Researcher: The surface this nanobody covers is mostly helical, with adjoining loops rich in arginine. It belongs to a DnaA C-terminal domain-containing protein from Mesorhizobium.

The target sequence is: MKRVAEKSRPKRVATTLHAMIKQRGIPEWVRQIVRETCIEYGVPMVRVLGACRRAEVCLARYAAIYRVKHIRRRASAKKIGEWFGRDHTSVFFALARHAEITGRPSLTRYALVSCANPKRRPKPRKIR

The starting nanobody is: EVQLVESGGGLVQAGGSLRLSCVASGITISNTDLAWYRQPPGNERDWVATIFPRFSVYADSVKGRFTVSRDNAKNTLYLQMNSLEPEDTATYYCWDLHRQIWGQGTLVTVSS

Predicted structure:
């Protein structure tokens, strides 16, 4: 007879997730979006709200941020960043990246900069 | 040309129920993000619910009372509103994110 190991104690990951949600004041509707997006992308919610930079987690984070902005178009990038533990520049990047990847409408005027577009890359200030 | 036409609004007593419809033309709704917004008299338009292809999300004020759904055969988005309260009084609008198109709205009045 095979016995499934019982999870009798909370894992540190679950405690960390609850702490992030409480500390950042993440609204219930935002938590719903993140949860469902994580299910869709097959990634843990704690990693999407955390600092993880694995590609699949980043894609889910971009999607969740885009969906939040879509719903509350007047919500600032700074406020959304507070919920996701990111600065406002990271939010603009997430919005632009998700729109580009999925062919969805842009929700920001932020333009993605690539190595193949030298006019948009930072230049050294040594013009003399 | 893409159009969204809301209907089903009316006068209802508090505690009652009402189902709103949003019939789409010029698009197929099955794989589109669609939403309901409402504008109470004298106030800004406020979000109610959004339906994504695989899940729905609700404003905290309506969660548990309102249900959004779609009928792909009729190309129609629905909002089932239960346990209505006077603060639910508003003009309700259907919204298509991808095309950024509003419907014309349908008025819901909830009396005490």
């Amino acid at each position: 007879m095979k016995r499934v190991a019982e999870k009798s104690r909370p894992k540190r990951v679950a405690t960390t997730l609850h702490a992030m949600i409480k500390q950042r004041g993440i609204p219930e509707w935002v938590r719903q979006i993140v949860r469902e997006t994580c299910i869709e992308y097959g990634v843990p919610m704690v990693r999407v709200l955390g600092a993880c930079r694995r590609a699949e987690v980043c894609l889910a984070r971009y999607a969740a941020i885009y969906r939040v902005k879509h719903i509350r178009r007047r919500a600032s990038a700074k406020k959304i960043g507070e919920w996701f533990g990111r600065d406002h520049t990271s939010v603009f990047f997430a919005l632009a990246r998700h729109a580009e990847i999925t062919g969805r409408p842009s929700l920001t005027r932020y333009a993605l900069v690539s190595c193949a577009n030298p006019k948009r890359r930072p230049k050294p200030r040594k013009i003399r | 040309e893409v159009q969204l036409v809301e209907s089903g609004g009316g006068l209802v007593q508090a505690g009652g129920s009402l189902r709103l419809s949003c019939v789409a033309s010029g698009i197929t709704i099955s794989n589109t993000d669609l939403a309901w917004y409402r504008q109470p008299p004298g106030n800004e338009r406020d979000w109610v619910a959004t339906i994504f292809p695989r899940f729905s999300v609700y404003a905290d004020s309506v969660k548990g009372r309102f249900t959004v759904s779609r009928d792909n055969a009729k190309n129609t988005l629905y909002l089932q509103m239960n346990s209505l309260e006077p603060e639910d009084t508003a003009t309700y609008y259907c919204w298509d994110l991808h095309r950024q198109i509003w419907g014309q709205g349908t008025l819901v009045t909830v009396s005490s």

What holds them together?

Modeller: The structures and binding effects here are all computed predictions, not laboratory measurements. With each chain numbered sequentially, the binder's Trp47, Thr50, Phe52, Phe55, Val57 and Leu97 cover a patch around the target's Trp29, Ile33, Arg67, His70 and Ile71. The binder's Asp33, Glu44 and Lys63 form salt bridges with the target's Arg104, Arg74 and Glu28, respectively.

Researcher: Can I order D33N+L97I without worrying about losing binding?

Modeller: No, predicted binding drops sharply. The binder's Asp33 loses the charge that pairs with the target's Arg104, and Leu97, which rests on the target's His70, changes shape. No reliable pose emerges, and either mutation could be responsible.

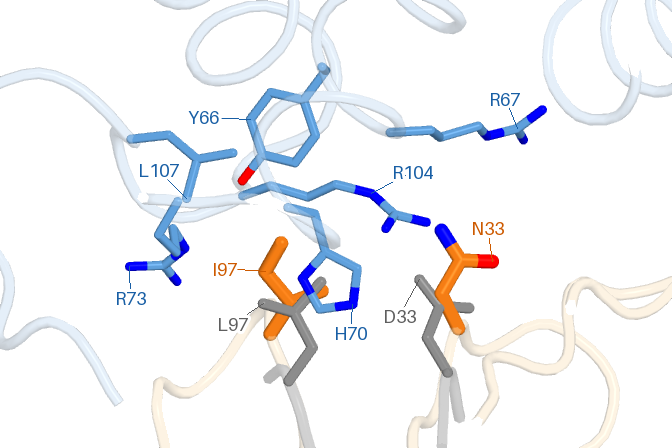
D33N+L97I near the target's His70 and Arg104, with old side chains gray, new ones orange and target residues blue. Only one of the repeated predictions is pictured each time, with dashes for its possible hydrogen bonds; the description keeps to bonds found in a majority of the models.

Researcher: True or false: compared with the parent sequence, T50R+L97Y changes binding very little.

Modeller: False; modelled binding deteriorates badly, leaving no dependable pose. A long, charged arginine may fit poorly where the binder's Thr50 meets the target's Ile71, but the tyrosine beside the target's His70 could also contribute.

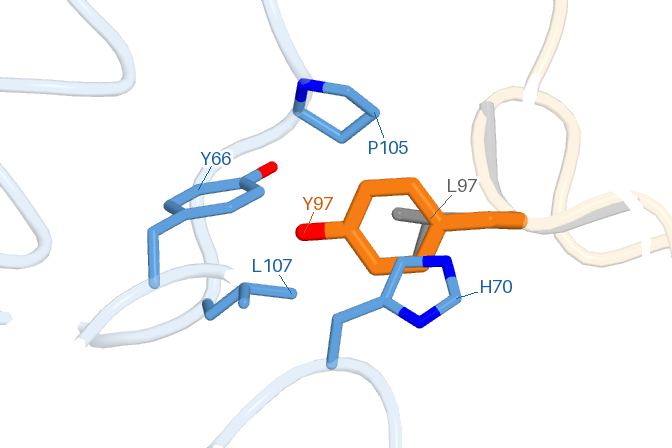
L97Y laid onto the earlier pose, near the target's Tyr66 and His70.

Researcher: If the binder carried Q100L, would binding get stronger?

Modeller: No, it is expected to stay about the same. The binder's Gln100 only grazes the target's Pro105. Leucine settles against it, and the binder's Phe55 picks up the target's Ile33, without evident benefit. The parent sequence stays.

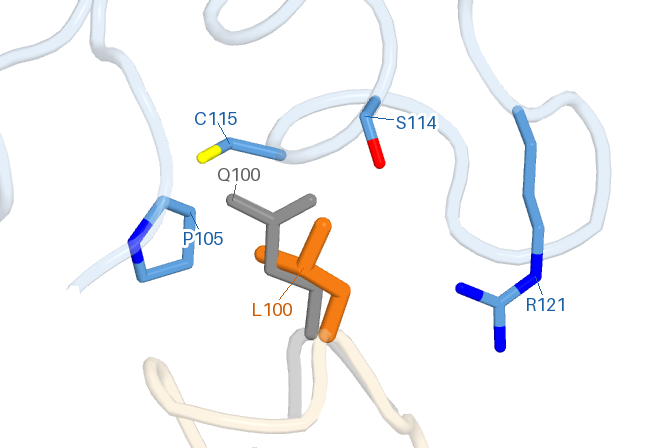
Q100L near the target's Pro105, with the old binder laid onto the new pose.

Researcher: Would F52M disrupt binding?

Modeller: Yes, severely, in the prediction. The binder's Phe52, in CDR2, lies against the target's Arg67 and Ile71. Methionine is hydrophobic too, yet yields no convincing pose, suggesting that the flat, rigid ring matters.

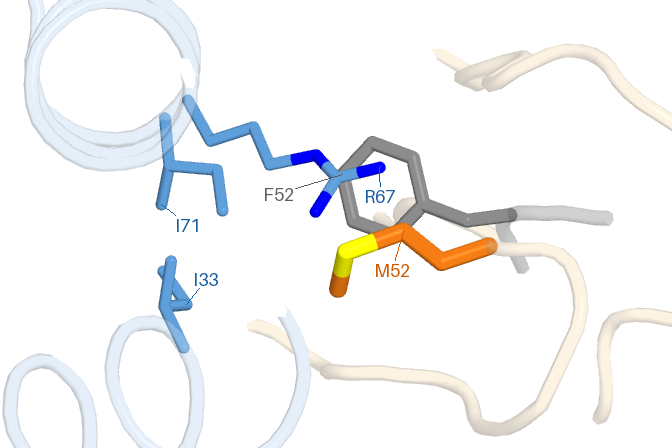
F52M near the target's Ile33, Arg67 and Ile71.

Researcher: Is F52A safe to order?

Modeller: No, binding likely drops steeply, and the binder cannot be placed reliably. Alanine's methyl group presumably leaves a gap where the ring meets the target's Arg67 and Ile71.

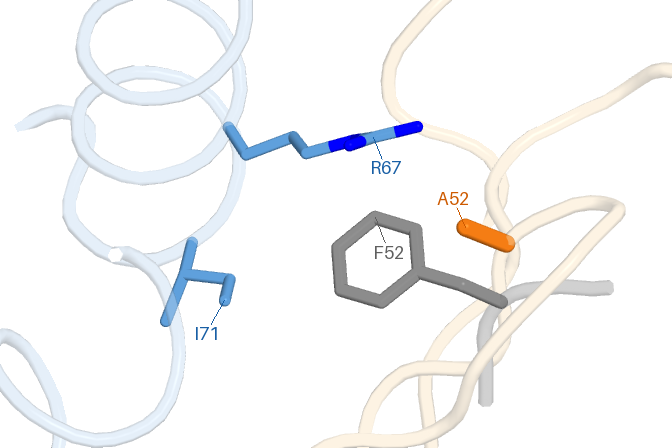
F52A beside the target's Arg67 and Ile71.

Researcher: True or false: V57F+Y58I changes binding very little.

Modeller: True, as predicted, although the pose shifts. The binder's residue 57 keeps the target's Trp29 and Ile33 and trades Gln32 for Ile71, while residue 58 loses its faint contacts. The binder's Asp33 gains a salt bridge to the target's Arg67, but its Tyr37 loses a hydrogen bond to the target's Ile71 backbone. Gains and losses seem to cancel, and the parent sequence stays.

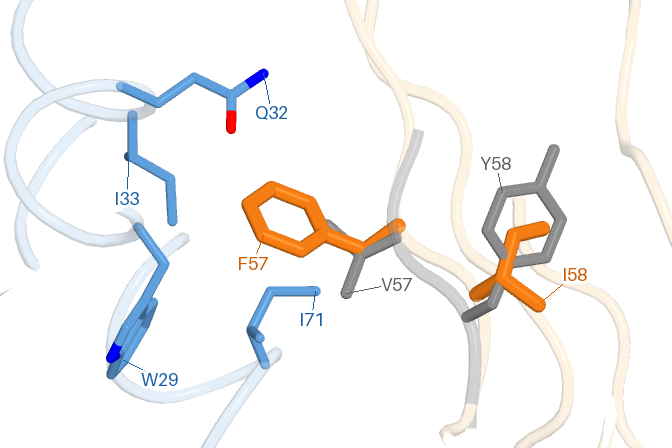
V57F+Y58I near the target's Trp29, Ile33 and Ile71, with the old binder laid onto the new pose.

Researcher: Would F52N+S56N make binding stronger?

Modeller: No, it is predicted to weaken greatly, with no trustworthy pose. The binder's Ser56 only brushes the target's Gln32, so losing the Phe52 ring is the likelier cause, though this pair cannot establish that.

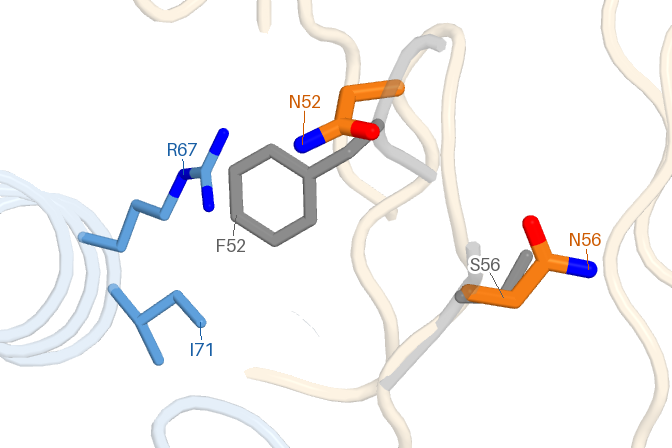
F52N+S56N laid onto the earlier pose, with the target's Arg67 and Ile71.

Researcher: Would F52Y disrupt binding?

Modeller: No, it enhances predicted binding and becomes the parent sequence. The ring stays against the target's Arg67 and exchanges Ile71 for Ile33, while the binder's Thr50 also lets go of Ile71. Tyrosine preserves the flat face that suits an arginine neighbour, but these contacts don't clearly explain the gain.

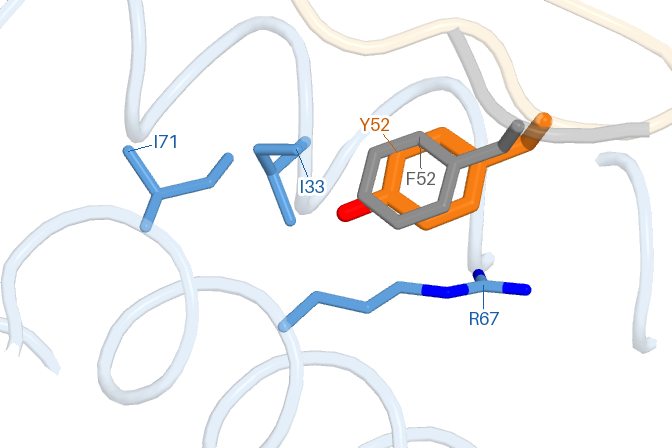
F52Y among the target's Ile33, Arg67 and Ile71.

Researcher: Can I order F55K without losing binding?

Modeller: No, expect a large drop, with no credible pose. The binder's Phe55 rests on the target's Glu36 and Arg67. Lysine could in principle pair with the glutamate, but it removes the ring and probably brings positive charge near the arginine.

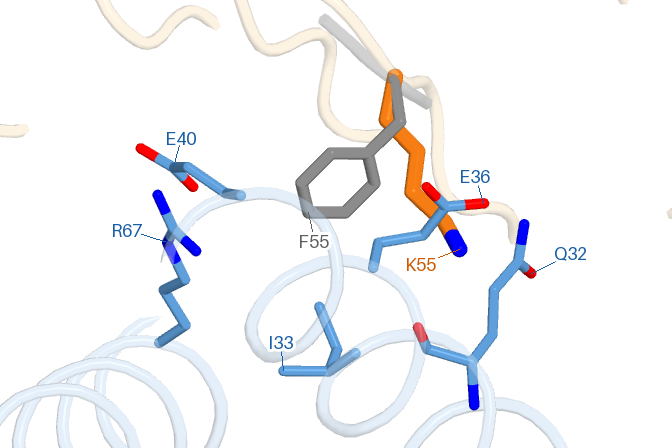
F55K laid onto the earlier pose, near the target's Glu36 and Arg67.

Researcher: True or false: Y52R makes little difference.

Modeller: False; computed binding deteriorates heavily, and the pose becomes uncertain. The binder gives up the ring touching the target's Ile33 and Arg67, and arginine may also repel Arg67.

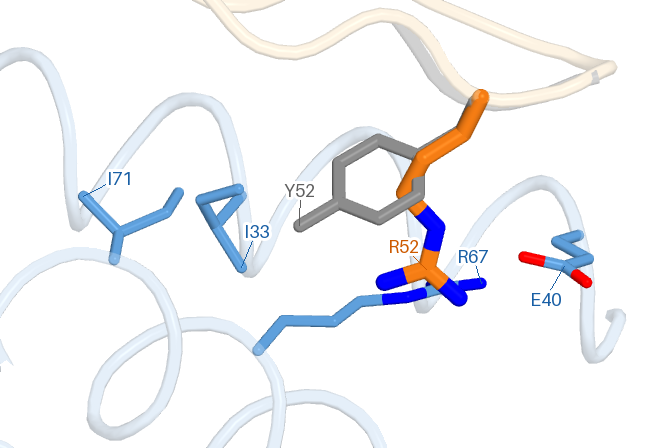
Y52R laid onto the earlier pose, near the target's Ile33 and Arg67.

Researcher: With Y52I, would binding get stronger?

Modeller: No, it should weaken drastically, again without a reliable pose. Isoleucine is hydrophobic but lacks a flat face for the target's Arg67, which supports the idea that this position needs an aromatic ring.

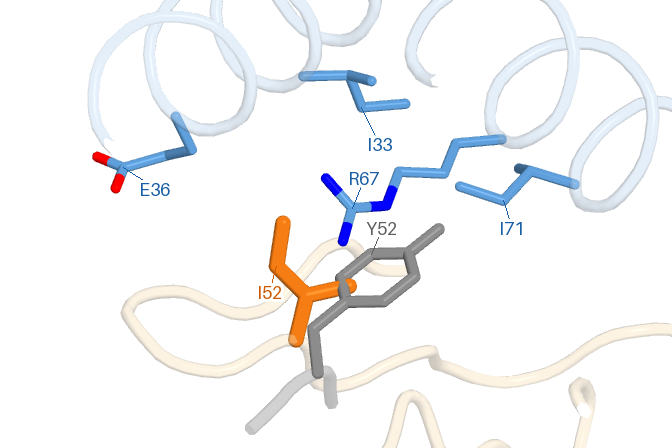
Y52I near the target's Ile33, Arg67 and Ile71.

Researcher: Would H98D disrupt binding?

Modeller: No, modelled binding improves, and this variant becomes the parent sequence. The binder's His98, in CDR3, leans on the target's Arg104; aspartate forms a salt bridge with it and touches Pro105. The binder's Asp46 also pairs with the target's Arg72, and its Thr50 regains the target's Ile71. Negative charge appears to suit these basic loops.

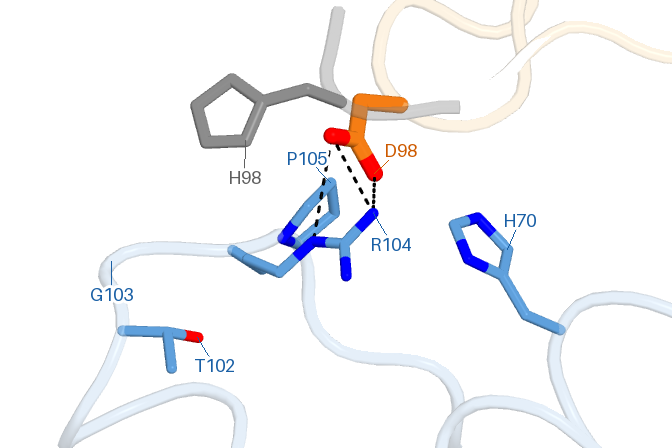
H98D beside the target's Arg104 and Pro105.

Researcher: Can I safely order L97I on its own?

Modeller: No, binding likely drops. Isoleucine still touches the target's His70, but the backbone hydrogen bond that the binder's Leu97 makes to it disappears, as does the contact between the binder's Trp47 and the target's Arg72. Branching close to the backbone may hinder the loop's fit.

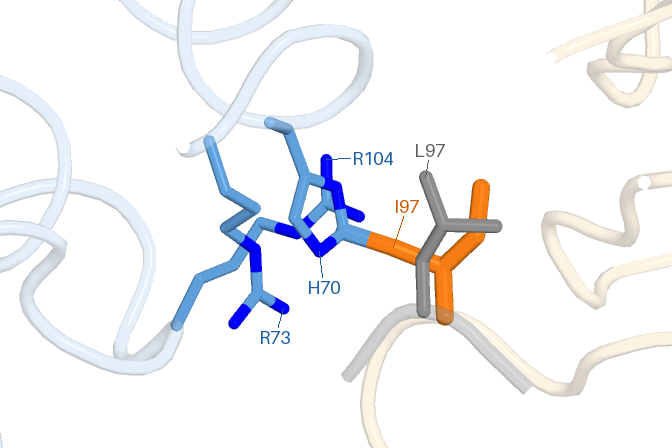
L97I near the target's His70, Arg73 and Arg104.

Researcher: True or false: L97F+Q100R changes binding very little.

Modeller: False; predicted binding improves, so both mutations enter the parent sequence. The binder's Phe97 loses leucine's backbone hydrogen bond but spans the target's His70 and Ile71. Its Tyr52 now touches His70 and hydrogen-bonds to it. Its Arg100 bonds to the target's Ser106 backbone, despite the like charge of the target's Arg73 nearby. Neither mutation can take sole credit.

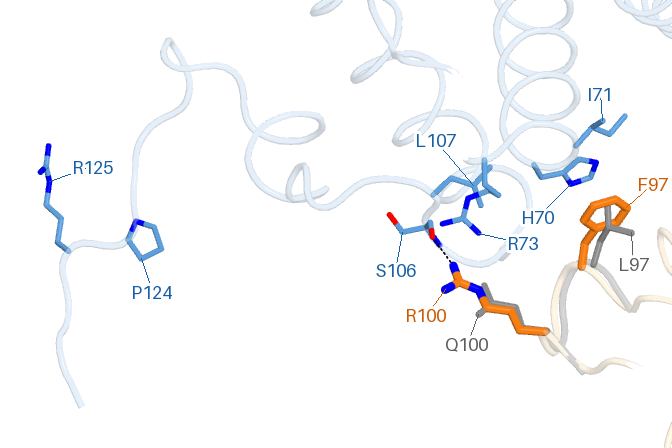
L97F+Q100R near the target's His70, Ile71, Arg73 and Ser106.

Researcher: If the binder carried R100K, would binding strengthen?

Modeller: No, it would weaken substantially in the prediction. Lysine rests on the target's Pro105 and loses the hydrogen bond to its Ser106 backbone. Since the charge is unchanged, arginine's reach and hydrogen-bonding geometry probably matter.

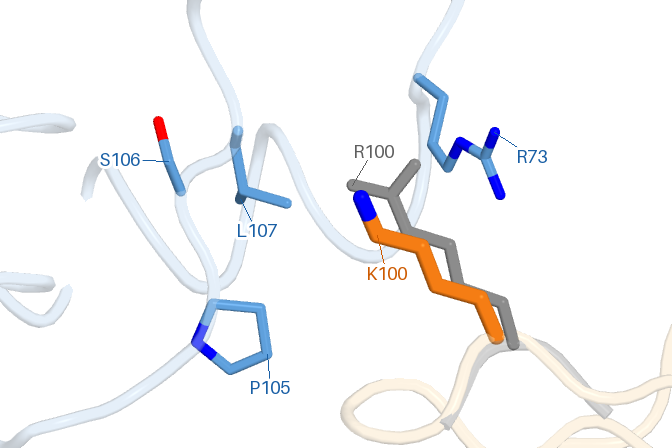
R100K near the target's Arg73, Pro105 and Ser106.

Researcher: Would D33N+Y52E disrupt binding?

Modeller: Yes, the computed loss is large, and the pose shifts. The binder's residue 33 loses the target's His70 and the salt bridge to Arg104. The binder's Glu52 merely skims the target's Arg67, His70 and Arg104, without tyrosine's packing or hydrogen bond. Either loss could be to blame.

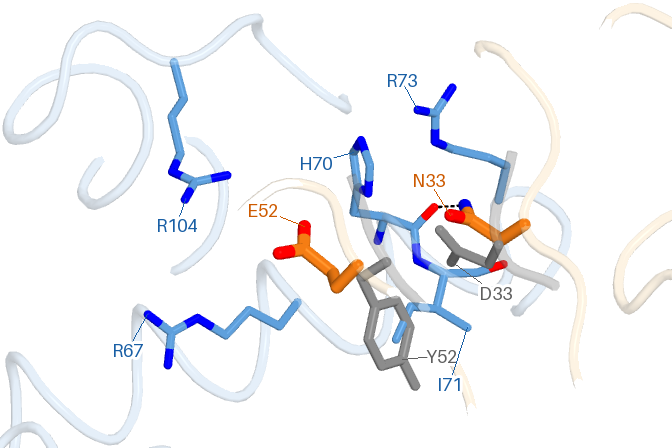
D33N+Y52E near the target's Arg67, His70 and Arg104, with the old binder laid onto the new pose.

Researcher: Can I order F97I without worry?

Modeller: No, binding is expected to fall sharply. Isoleucine keeps the target's His70 but loses Ile71, and the binder's Tyr52 parts from His70. The Phe97 ring may therefore support its neighbour's contacts as well as making its own.

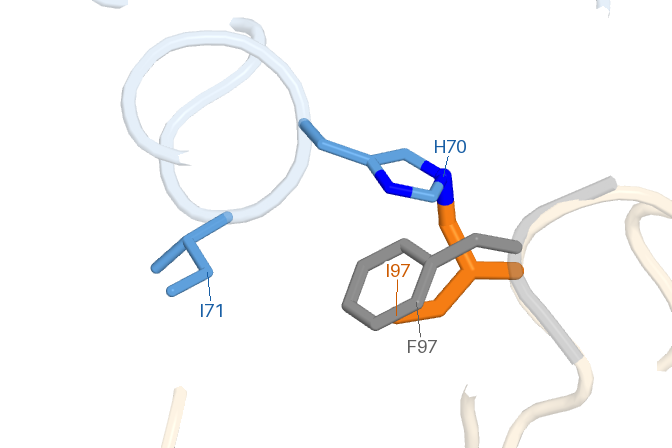
F97I beside the target's His70 and Ile71.

Researcher: True or false: V57S+F97D leaves binding nearly unchanged.

Modeller: False; predicted binding deteriorates greatly, with no dependable pose. Small polar groups replace the binder's Val57, against the target's Gln32 and Ile33, and its Phe97, against the target's His70 and Ile71. Lost hydrophobic packing is plausible at either site.

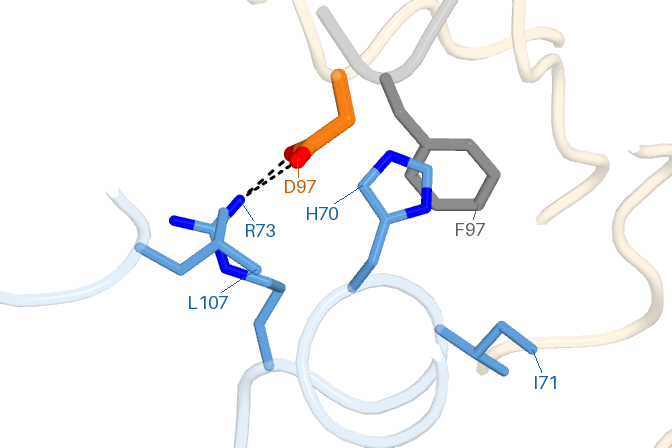
F97D near the target's His70, Ile71 and Arg73.

Researcher: Would R54K+S56E give stronger binding?

Modeller: Yes, it is predicted to get stronger, and both mutations are kept. The binder's residue 54 has no steady contact before or after, and residue 56 still only brushes the target's Gln32. The binder's Val57 gains the target's Trp29, but that also happens with R100K and F97I, so the contacts don't explain the improvement.

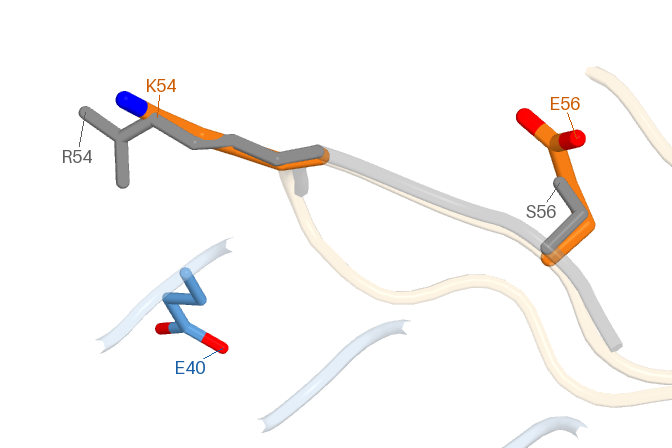
R54K+S56E, shown with the target's Glu40.

Researcher: Which design comes out best overall?

Modeller: The one carrying F52Y+R54K+S56E+L97F+H98D+Q100R. Its predicted binding is far better than the starting nanobody's, and its interface is modelled with confidence.

Its sequence is: EVQLVESGGGLVQAGGSLRLSCVASGITISNTDLAWYRQPPGNERDWVATIYPKFEVYADSVKGRFTVSRDNAKNTLYLQMNSLEPEDTATYYCWDFDRRIWGQGTLVTVSS

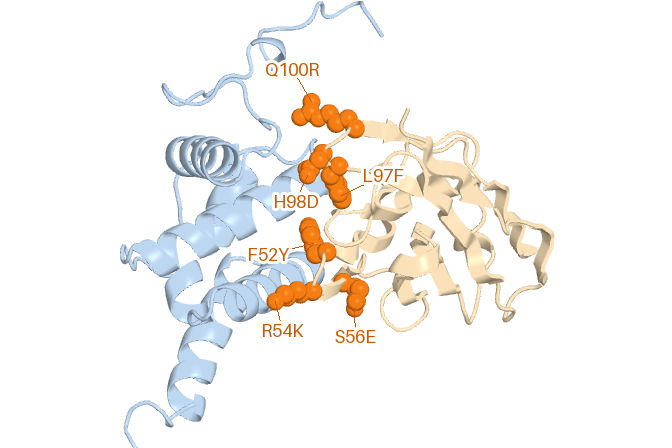
The final complex, with the target pale blue, the binder pale orange and side chains that differ from the start as orange spheres.

Researcher: What does this target want from a binder?

Modeller: The predictions favor an aromatic core: tyrosine at binder position 52 against the target's Arg67 and His70, phenylalanine at 55 against Glu36 and Arg67, and phenylalanine at 97 across His70 and Ile71. The binder's Trp47 and a hydrophobic residue at 57 cover the area around the target's Trp29.

Around that core, they favor acidic binder residues facing the target's arginines: Asp33 and Asp98 for Arg104, Glu44 for Arg74, and Asp46 for Arg72. The binder's Lys63 pairs with the target's Glu28, and its Arg100 reaches the target's Ser106 backbone.

In the binder, they argue against non-aromatic residues at 52, lysine at 55 or 100, and isoleucine at 97. Even swaps that preserve charge or hydrophobicity can cost much of the predicted binding when the shape changes.